The starting design is an antibody Fv directed at small ribosomal subunit protein uS9 from Bacillota. It sits across two helical stretches of the target and the loop that follows the first. All structures and outcomes here are computed rather than measured, with each effect judged by comparing predicted interfaces.

Target sequence: MAQVQYSGTGRRKNAVARVRLVPGTGKITVNNKDVEEYIPHADLRLVINQPFGVTETAGSYDVMVNVNGGGYAGQAGAIRHGISRALLEVDPDFRAPLKRAGLLTRDSRMVERKKPGLKKARKASQFSKR

Starting design: VH: QVQLQQSGPRLVRPSQTLSLTCAISGDSKSSKSARVSWIRQSPSRGLEWLGRTGFKPNLKNDYAVSVKSRITVNPDTSRNQFTLQLNSVTPEDTALYYCARLQFSEDGSGFDYWGQGTLVTVSS VL: QSALTQPASVSGSPGQSITISCTGTSSDVGLFFTVTWYQQHPDKAPKVLLYYVDIRPSGVSSRFSGSKSGNTASLTISGLQAEDQADYHCSSYLLTNTYVFGGGTKLTVL

This is the structural model for those sequences.
């Protein structure tokens, strides 16, 4: 039977990741390679999996990613962001934990933290919007 | 207000199957998306997560390694209930058994609603 | 699977601050967002005190706060009160889609 797909685009620095989730066993494929082949750094693979930890859905979805730009760290962050956005389509109840963990916004290093009072930060969020 | 009501026997003989039921009330829509775990507590082992299930078709059950060869946790969406079956019990399975619901909300997550607990004794 | 390590007991006098530690590994430390603290009074089910290391749900006193450093999460109770005497448990969600609890800490208010 056709399975439901969930999708999201993530960004970090110069990296852009297009992410698709389908029900599965937790297999992650990045640019047609297994994630362990594509990103050999175990720390960065933990970063990629943080949204599944926060929503407690590890092992429930297979992940297919097309990513470009940046280095491995930027790409891992972009993939994490894209997974987080895709998880919003899975269950609207995931918005709160993903937002509280800061996984729905770009990393604050790309946004000037010392410019308060313009946008809202953050969504940052648990405190910082006007 | 969501409530979890547990039922099941309090005495089970060794080698038999322990069966417990957890009924969810107070929000029927929440129960259809509920993710329920069974957690037990004993003086020697403390709190011990046993397994989880939910109603969504693609949500898989997962179980603690220590019991996964003997445990089944199943939803019953028609009765808003979740069941635990633990096969081949021994006296080491004597514990206070809880069901607990995972809640995601703007106020946080974690096991925020717990059943009243069922003390199960495994002995001859 | 490894349990999270907590001290078996801690004590303090009313009005003081105490800290309870919960030490894990890099894989659950790397997911510190998932550390949850529970308070359990005798003969009652556990109650959530903090989600995600340091987020306090409504109705939990601001005397309870959380933090992390390295592989250790910490629960701090300031302005200790007699009603804080209880067992305290930490937990973490693992990427094996399972949960682990610490051994629990008995807090005695002197």
């Amino acid at each position: 039977m056709a399975q439901v797909q969930y999708s999201g685009t993530g960004r970090r620095k110069n990296a852009v990741a297009r992410v698709r989730l389908v029900p599965g066993t937790g297999k992650i494929t990045v640019n047609n390679k297994d994630v362990e082949e594509y990103i050999p750094h175990a720390d960065l693979r933990l970063v990629i999996n943080q949204p599944f930890g926060v929503t407690e859905t590890a092992g429930s979805y297979d992940v297919m990613v097309n990513v470009n730009g940046g280095g491995y760290a930027g790409q891992a962050g972009a993939i994490r962001h894209g997974i987080s956005r895709a998880l919003l389509e899975v269950d609207p109840d995931f918005r709160a934990p993903l937002k509280r963990a800061g996984l729905l916004t770009r990393d604050s290093r790309m946004v000037e933290r010392k410019k308060p009072g313009l946008k809202k930060a953050r969504k940052a969020s648990q405190f910082s919007k006007r | 207000q969501v409530q979890l009501q547990q039922s099941g026997p309090r005495l089970v003989r060794p080698s038999q199957t322990l069966s417990l039921t957890c009924a969810i009330s107070g929000d029927s829509k929440s129960s259809k998306s509920a993710r329920v775990s069974w957690i037990r507590q004993s003086p020697s082992r403390g709190l011990e997560w046993l397994g989880r299930t939910g109603f969504k078709p693609n949500l898989k059950n997962d179980y603690a390694v220590s019991v996964k060869s003997r445990i089944t946790v199943n939803p019953d969406t028609s009765r808003n209930q979740f069941t635990l079956q633990l096969n081949s019990v021994t006296p080491e399975d004597t514990a206070l058994y809880y069901c607990a619901r995972l809640q995601f909300s703007e106020d946080g997550s974690g096991f925020d609603y717990w059943g009243q607990g069922t003390l199960v004794t495994v002995s001859s | 699977q490894s349990a999270l390590t907590q001290p078996a007991s801690v004590s303090g006098s009313p009005g003081q601050s105490i800290t309870i530690s919960c030490t894990g590994t890099s894989s659950d430390v790397g997911l510190f967002f998932t550390v949850t603290w529970y308070q359990q009074h005798p003969d009652k089910a556990p109650k959530v005190l903090l989600y995600y290391v340091d987020i306090r749900p409504s109705g939990v006193s601001s005397r309870f706060s959380g933090s992390k450093s390295g592989n250790t999460a910490s629960l701090t109770i300031s302005g200790l009160q007699a009603e804080d005497q209880a067992d305290y448990h930490c937990s973490s969600y693992l990427l094996t889609n399972t949960y682990v609890f610490g051994g629990g800490t008995k807090l005695t208010v002197l």

Numbering runs sequentially along each chain rather than following an antibody scheme. Antibody residues are labelled heavy or light, and all others belong to the target.

The target's loop residue Glu56 is surrounded by heavy Arg35, heavy Leu102, heavy Phe104, light Tyr93 and light Tyr99, the last of which hydrogen-bonds to it. Light Tyr93 also covers Gly53 and Ala58, while heavy Phe104 reaches Phe94 and Pro97 in the second helical stretch. On the flanks, CDR-H2 meets Pro23 and CDR-L2 meets Arg100. Each variant is compared with the parent sequence, meaning the best design so far.

## Variant 1

With light T34Y + I55W + Y93V + L95T, the modelled interface deteriorates sharply. The original residues touch Val54, Arg100, the Glu56 loop and Asn49, respectively. No reliable pose emerges for the variant, so contacts cannot show which substitution does the damage.

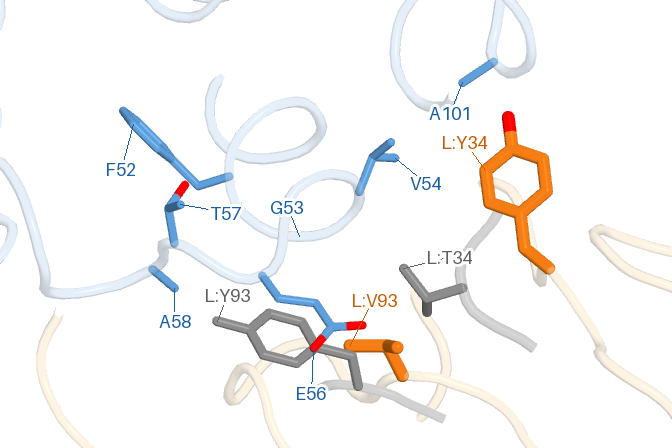
Light Y93V + T34Y near target Val54, Glu56 and Ala58, with old side chains gray, new ones orange and target residues blue. Only one of the repeated predictions is pictured each time, with dashes for its possible hydrogen bonds; the text counts only contacts that most of the models share.

## Variant 2

Heavy N58V + E106Y + D107N and light S27F together make the modelled interface deteriorate. Heavy Tyr106 keeps the backbone hydrogen bond to Arg100 and adds packing there, but heavy Val58 gives up Pro23. The pose shifts, and light Tyr52 loses its hydrogen bond to Val54 and its contact with Pro97. These losses may outweigh the gains.

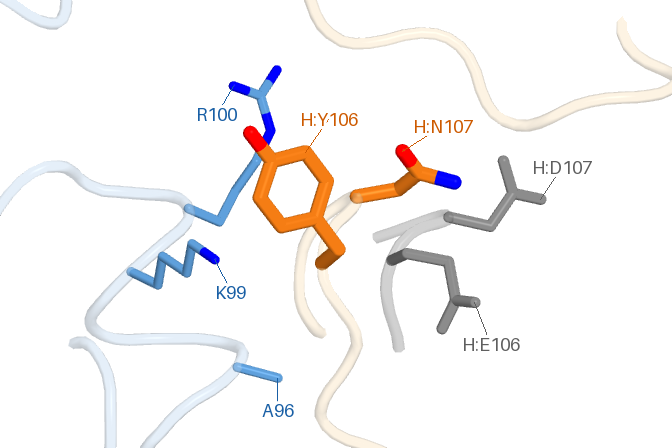
Heavy E106Y + D107N near target Ala96 and Arg100, with the old binder laid onto the new pose.

## Variant 3

On combining heavy G54L + light N97A, the modelled interface improves. Heavy Leu54 only grazes Glu56 and Ser60, and light Ala97 rests on Ala58 as the asparagine does. The benefit may come from the accompanying shift in pose, in which heavy Arg52 hydrogen-bonds to the Glu56 backbone and heavy Pro57 meets Pro23 and Ser60. Both substitutions enter the parent sequence.

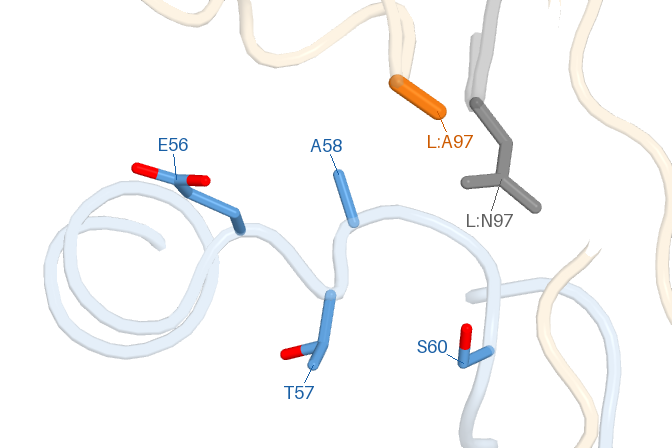
Light N97A beside target Glu56, Thr57 and Ala58.

## Variant 4

Heavy N58I + light Y93L causes the modelled interface to deteriorate greatly. Light Leu93 still touches Gly53 and Glu56, but lacks the tyrosine's contact with Ala58 and its hydrogen bonds to the loop backbone. Heavy Ile58 finds no lasting partner. As the antibody moves, heavy Arg35 and heavy Arg52 lose backbone hydrogen bonds to Thr55 and Glu56, which a new salt bridge to Glu56 apparently cannot offset.

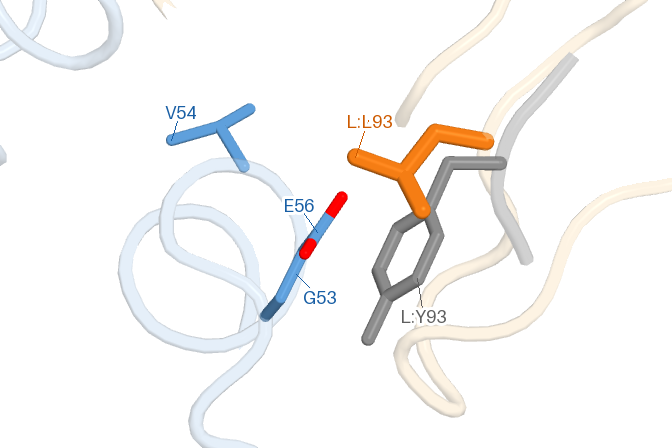
Light Y93L near target Gly53, Val54 and Glu56, with the old binder superimposed on the new pose.

## Variant 5

With heavy K60Y + light F33W, the modelled interface deteriorates. Heavy Tyr60 trades a hydrogen bond to the Ala58 backbone for contacts with Pro23 and Gly24, while light Trp33 lies against Lys115 instead of Ala101. Heavy Pro57 also loses Ser60 and Tyr61. The larger rings seem to find peripheral partners at the expense of the main site.

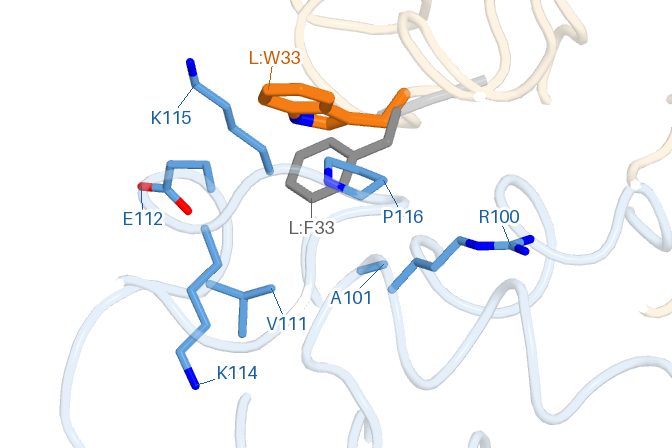
Light F33W near target Ala101 and Lys115.

## Variant 6

The pair light I55V + Y99G makes the modelled interface deteriorate severely. Light Val55 scarcely reaches Arg100, and light Gly99 has no side chain to cover Glu56 or hydrogen-bond to it. The pose shifts, and heavy Pro57 leaves Pro23. Removing a partner of the central glutamate is a plausible cause, though the two substitutions are not tested separately.

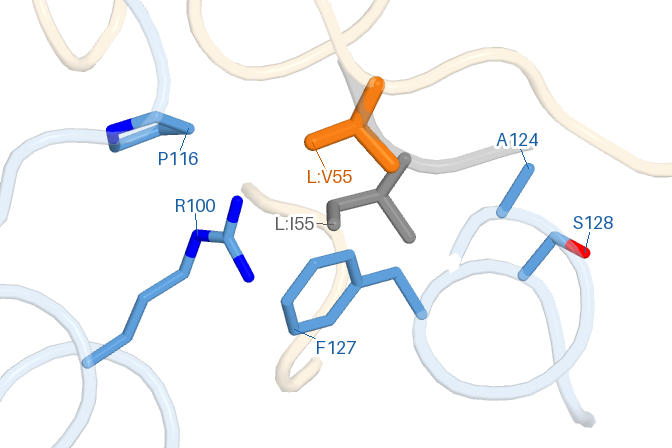
Light I55V beside target Arg100.

## Variant 7

With heavy K56I + light F33L, the modelled interface improves. In the parent sequence, heavy Lys56 merely brushes Tyr61, whereas the isoleucine nestles against Thr57, Ser60 and Tyr61, even as heavy Pro57 releases the latter two. A branched hydrocarbon may fit this surface better than a flexible, charged chain. Light position 33 meanwhile switches from Ala101 to Val54, another nonpolar partner. Both substitutions are carried forward.

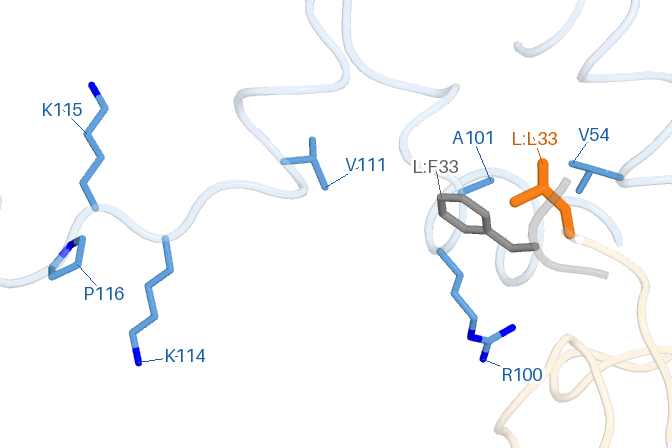
Light F33L near target Val54 and Ala101.

## Variant 8

When heavy R52Y + E106F accompanies light I55Y + A97V, the modelled interface deteriorates markedly. Heavy Tyr52 preserves the hydrogen bond to the Glu56 backbone, and heavy Phe106 spreads over Ala96, Lys99 and Arg100. However, light Tyr55 only skims Arg100, light Val97 loses Ala58, and the shifted pose drops contacts with Thr57 and Asn49. Extra bulk at the edges may unseat the antibody.

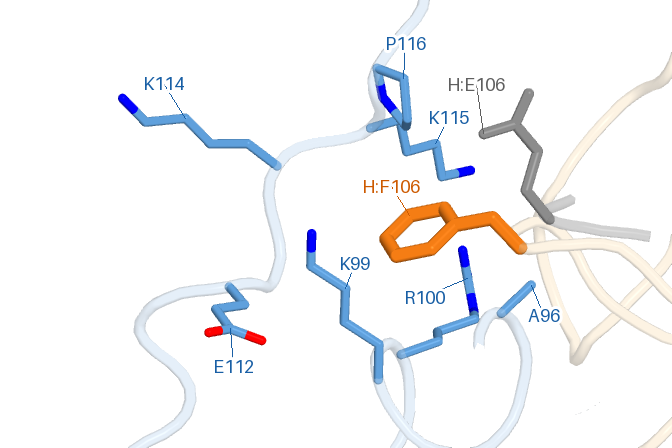
Heavy E106F near target Ala96, Lys99 and Arg100, with the old binder laid onto the new pose.

## Variant 9

Heavy I56T + F104L with light I55Y + Y93V makes the modelled interface deteriorate sharply. Heavy Leu104 retains Pro97 but loses Thr55, Glu56 and Phe94, and light Val93 touches only Gly53. Heavy Thr56 exchanges the isoleucine's packing for a backbone hydrogen bond to Ser60. Packing thins in several places at once, so the responsibility may be shared.

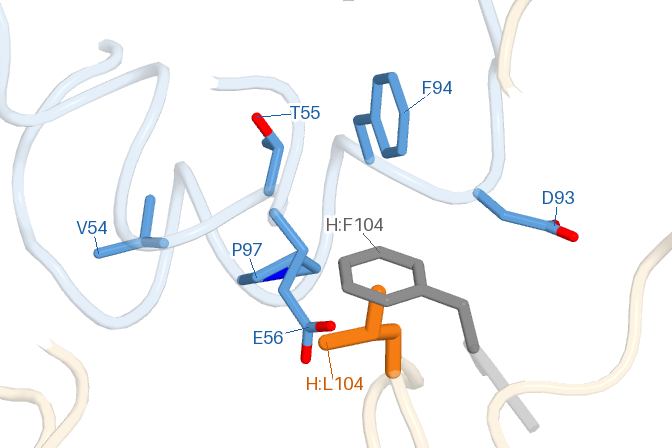
Heavy F104L near target Thr55, Phe94 and Pro97.

## Variant 10

After light Y93F + Y99L, the modelled interface deteriorates. Light Phe93 stays on Glu56 and Ala58, but loses Gly53 and, having no hydroxyl, the hydrogen bonds to the loop backbone. Light Leu99 hardly contacts Glu56, and its side chain cannot donate a hydrogen bond. This pair alone cannot show which tyrosine matters more.

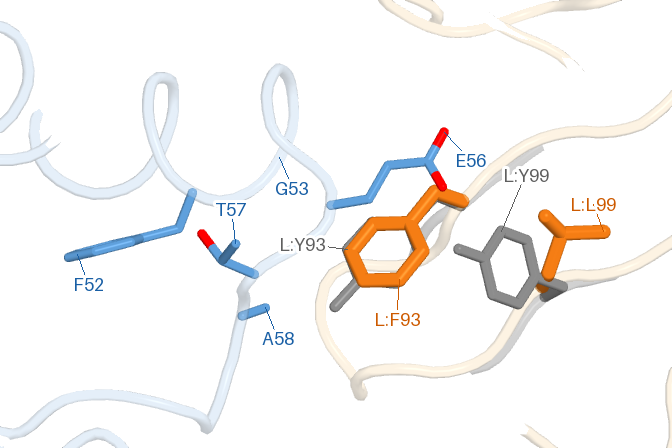
Light Y93F + Y99L near target Gly53, Glu56 and Ala58.

## Variant 11

Heavy I56L + P57G + L59W + F104V causes the modelled interface to deteriorate severely. In the shifted pose, heavy Leu56 just grazes Ser60 and Tyr61, heavy Gly57 loses Pro23, and neither heavy Trp59 nor heavy Val104 holds a stable contact. Valine may be too short to span Thr55, Phe94 and Pro97, while the looser fit at heavy position 56 suggests that shape matters alongside hydrophobicity.

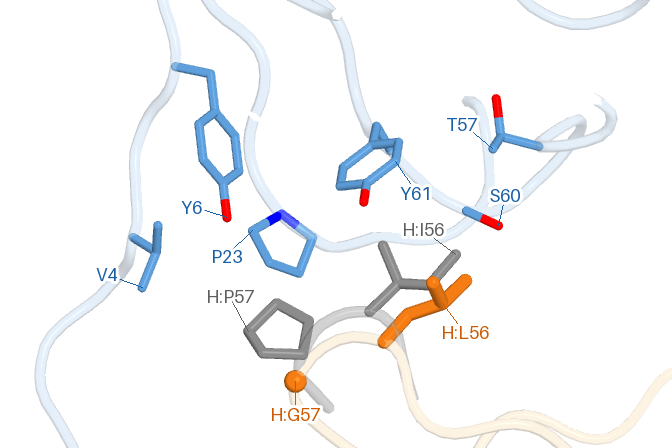
Heavy I56L + P57G near target Pro23, Ser60 and Tyr61.

## Variant 12

With heavy L54W + light Y93P, the modelled interface deteriorates greatly. Light Pro93 keeps only a faint contact with Gly53, abandoning the tyrosine's packing and hydrogen bonds along the loop. Heavy Trp54 reaches Glu56, and the altered pose gives heavy Arg35 salt bridges to Asp91 and Asp93, but these appear to be poor replacements for the missing aromatic ring.

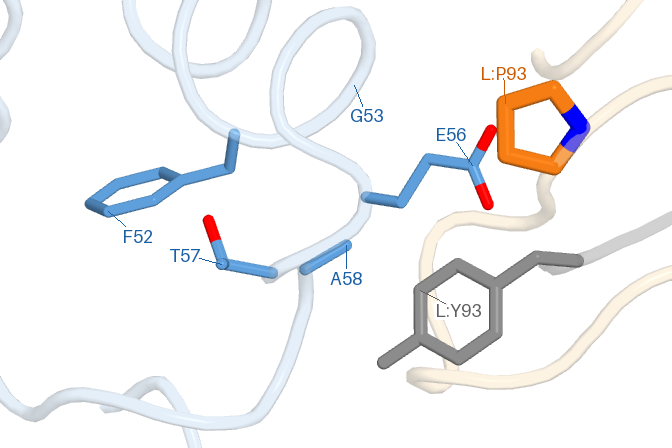
Light Y93P near target Gly53, Glu56 and Ala58.

## Variant 13

Combining heavy K60G + S105K with light Y52R + L94R makes the modelled interface deteriorate markedly. Heavy Gly60 loses Ser60, and heavy Ile56 loses Thr57 and Tyr61. Light Arg52 keeps the hydrogen bond to Val54 but no longer lies against Arg100, perhaps because like charges repel. The other new cations, heavy Lys105 and light Arg94, make only glancing contacts.

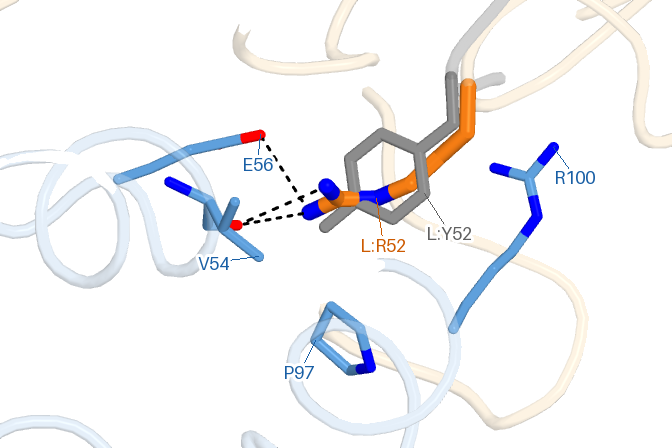
Light Y52R near target Val54, Pro97 and Arg100.

## Variant 14

When heavy K32T + F104I accompanies light I55L + Y93F, the modelled interface improves. Heavy Ile104 releases Glu56 but holds Thr55, Phe94 and Pro97, light Leu55 keeps Arg100, and heavy position 32 remains unengaged. Light Phe93 covers Gly53, Glu56 and Ala58, suggesting that the hydroxyl is dispensable in this setting. Elsewhere, light Leu33 gains Gln50 and light Thr34 gains Val54. No single substitution can be credited, and all four join the parent sequence.

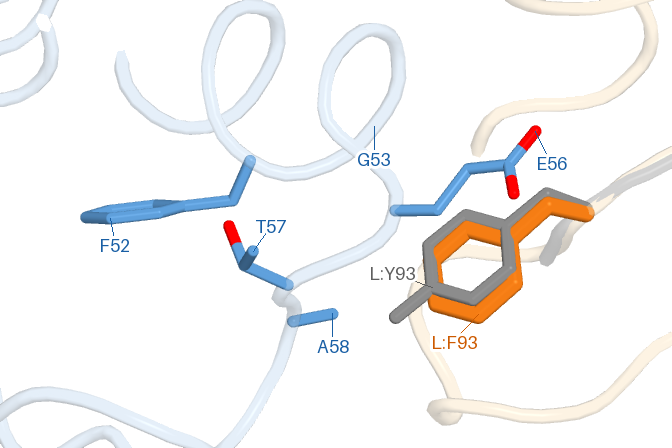
Light Y93F near target Gly53, Glu56 and Ala58, with the old binder superimposed on the new pose.

## Variant 15

Following heavy E106Q + light D54Y, the modelled interface deteriorates sharply. Heavy Gln106 only brushes Ala96, where the glutamate packs, and light position 54 has no stable contact before or after. The pose shifts, separating heavy Ile104 from Thr55 and light Leu33 from Gln50. Both substitutions remove negative charge, which might matter near Arg100, but the local contacts do not explain so large an effect.

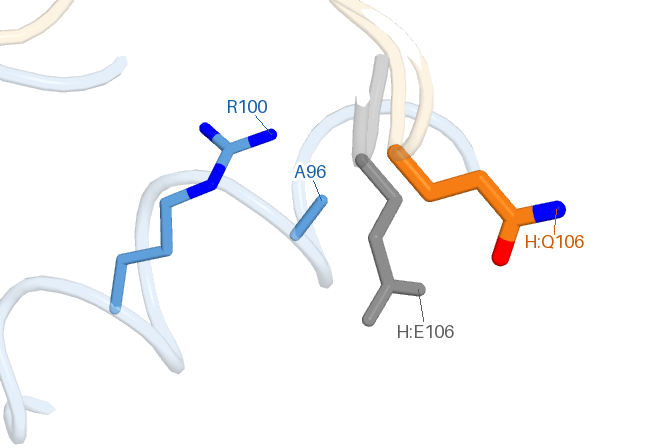
Heavy E106Q near target Ala96 and Arg100, with the old binder laid onto the new pose.

## What the predictions favor

Variant 14 is the best design overall, with a confidently modelled interface that improves greatly on the starting one. It carries heavy K32T + G54L + K56I + F104I and light F33L + I55L + Y93F + N97A.

Final design: VH: QVQLQQSGPRLVRPSQTLSLTCAISGDSKSSTSARVSWIRQSPSRGLEWLGRTLFIPNLKNDYAVSVKSRITVNPDTSRNQFTLQLNSVTPEDTALYYCARLQISEDGSGFDYWGQGTLVTVSS VL: QSALTQPASVSGSPGQSITISCTGTSSDVGLFLTVTWYQQHPDKAPKVLLYYVDLRPSGVSSRFSGSKSGNTASLTISGLQAEDQADYHCSSFLLTATYVFGGGTKLTVL

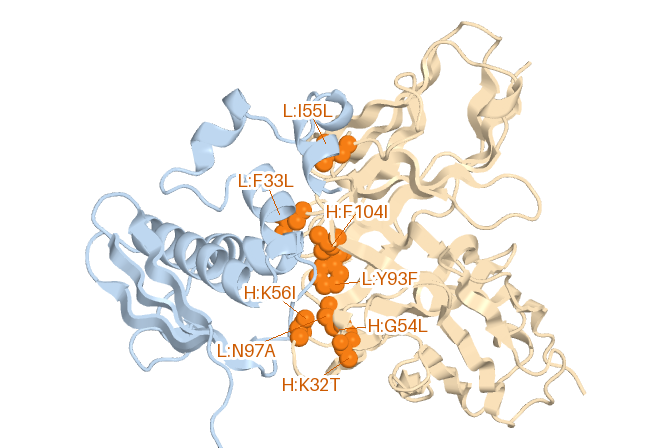
The whole final complex, with the target pale blue, the binder pale orange and side chains that differ from the start as orange spheres.

The predictions favor a binder that encloses the Glu56 loop. Heavy Arg35 and heavy Arg52 hydrogen-bond to its backbone, light Tyr99 supplies packing and a hydrogen bond, and an aromatic ring at light position 93, either tyrosine or phenylalanine, covers Gly53, Glu56 and Ala58.

Around this center, they favor compact nonpolar side chains: heavy Ile56 against Tyr61, heavy Pro57 against Pro23, heavy Ile104 or Phe104 against Phe94 and Pro97, light Leu33 on the helix bearing Gln50, light Leu55 or Ile55 along Arg100, and light Ala97 against Ala58.

They disfavor variants that remove the aromatic ring at light position 93 or 99, put a large ring at light position 55, use leucine or valine at heavy position 104, replace heavy Glu106, or add positive charge near Arg100. Because every variant combines substitutions, each of these preferences remains an inference.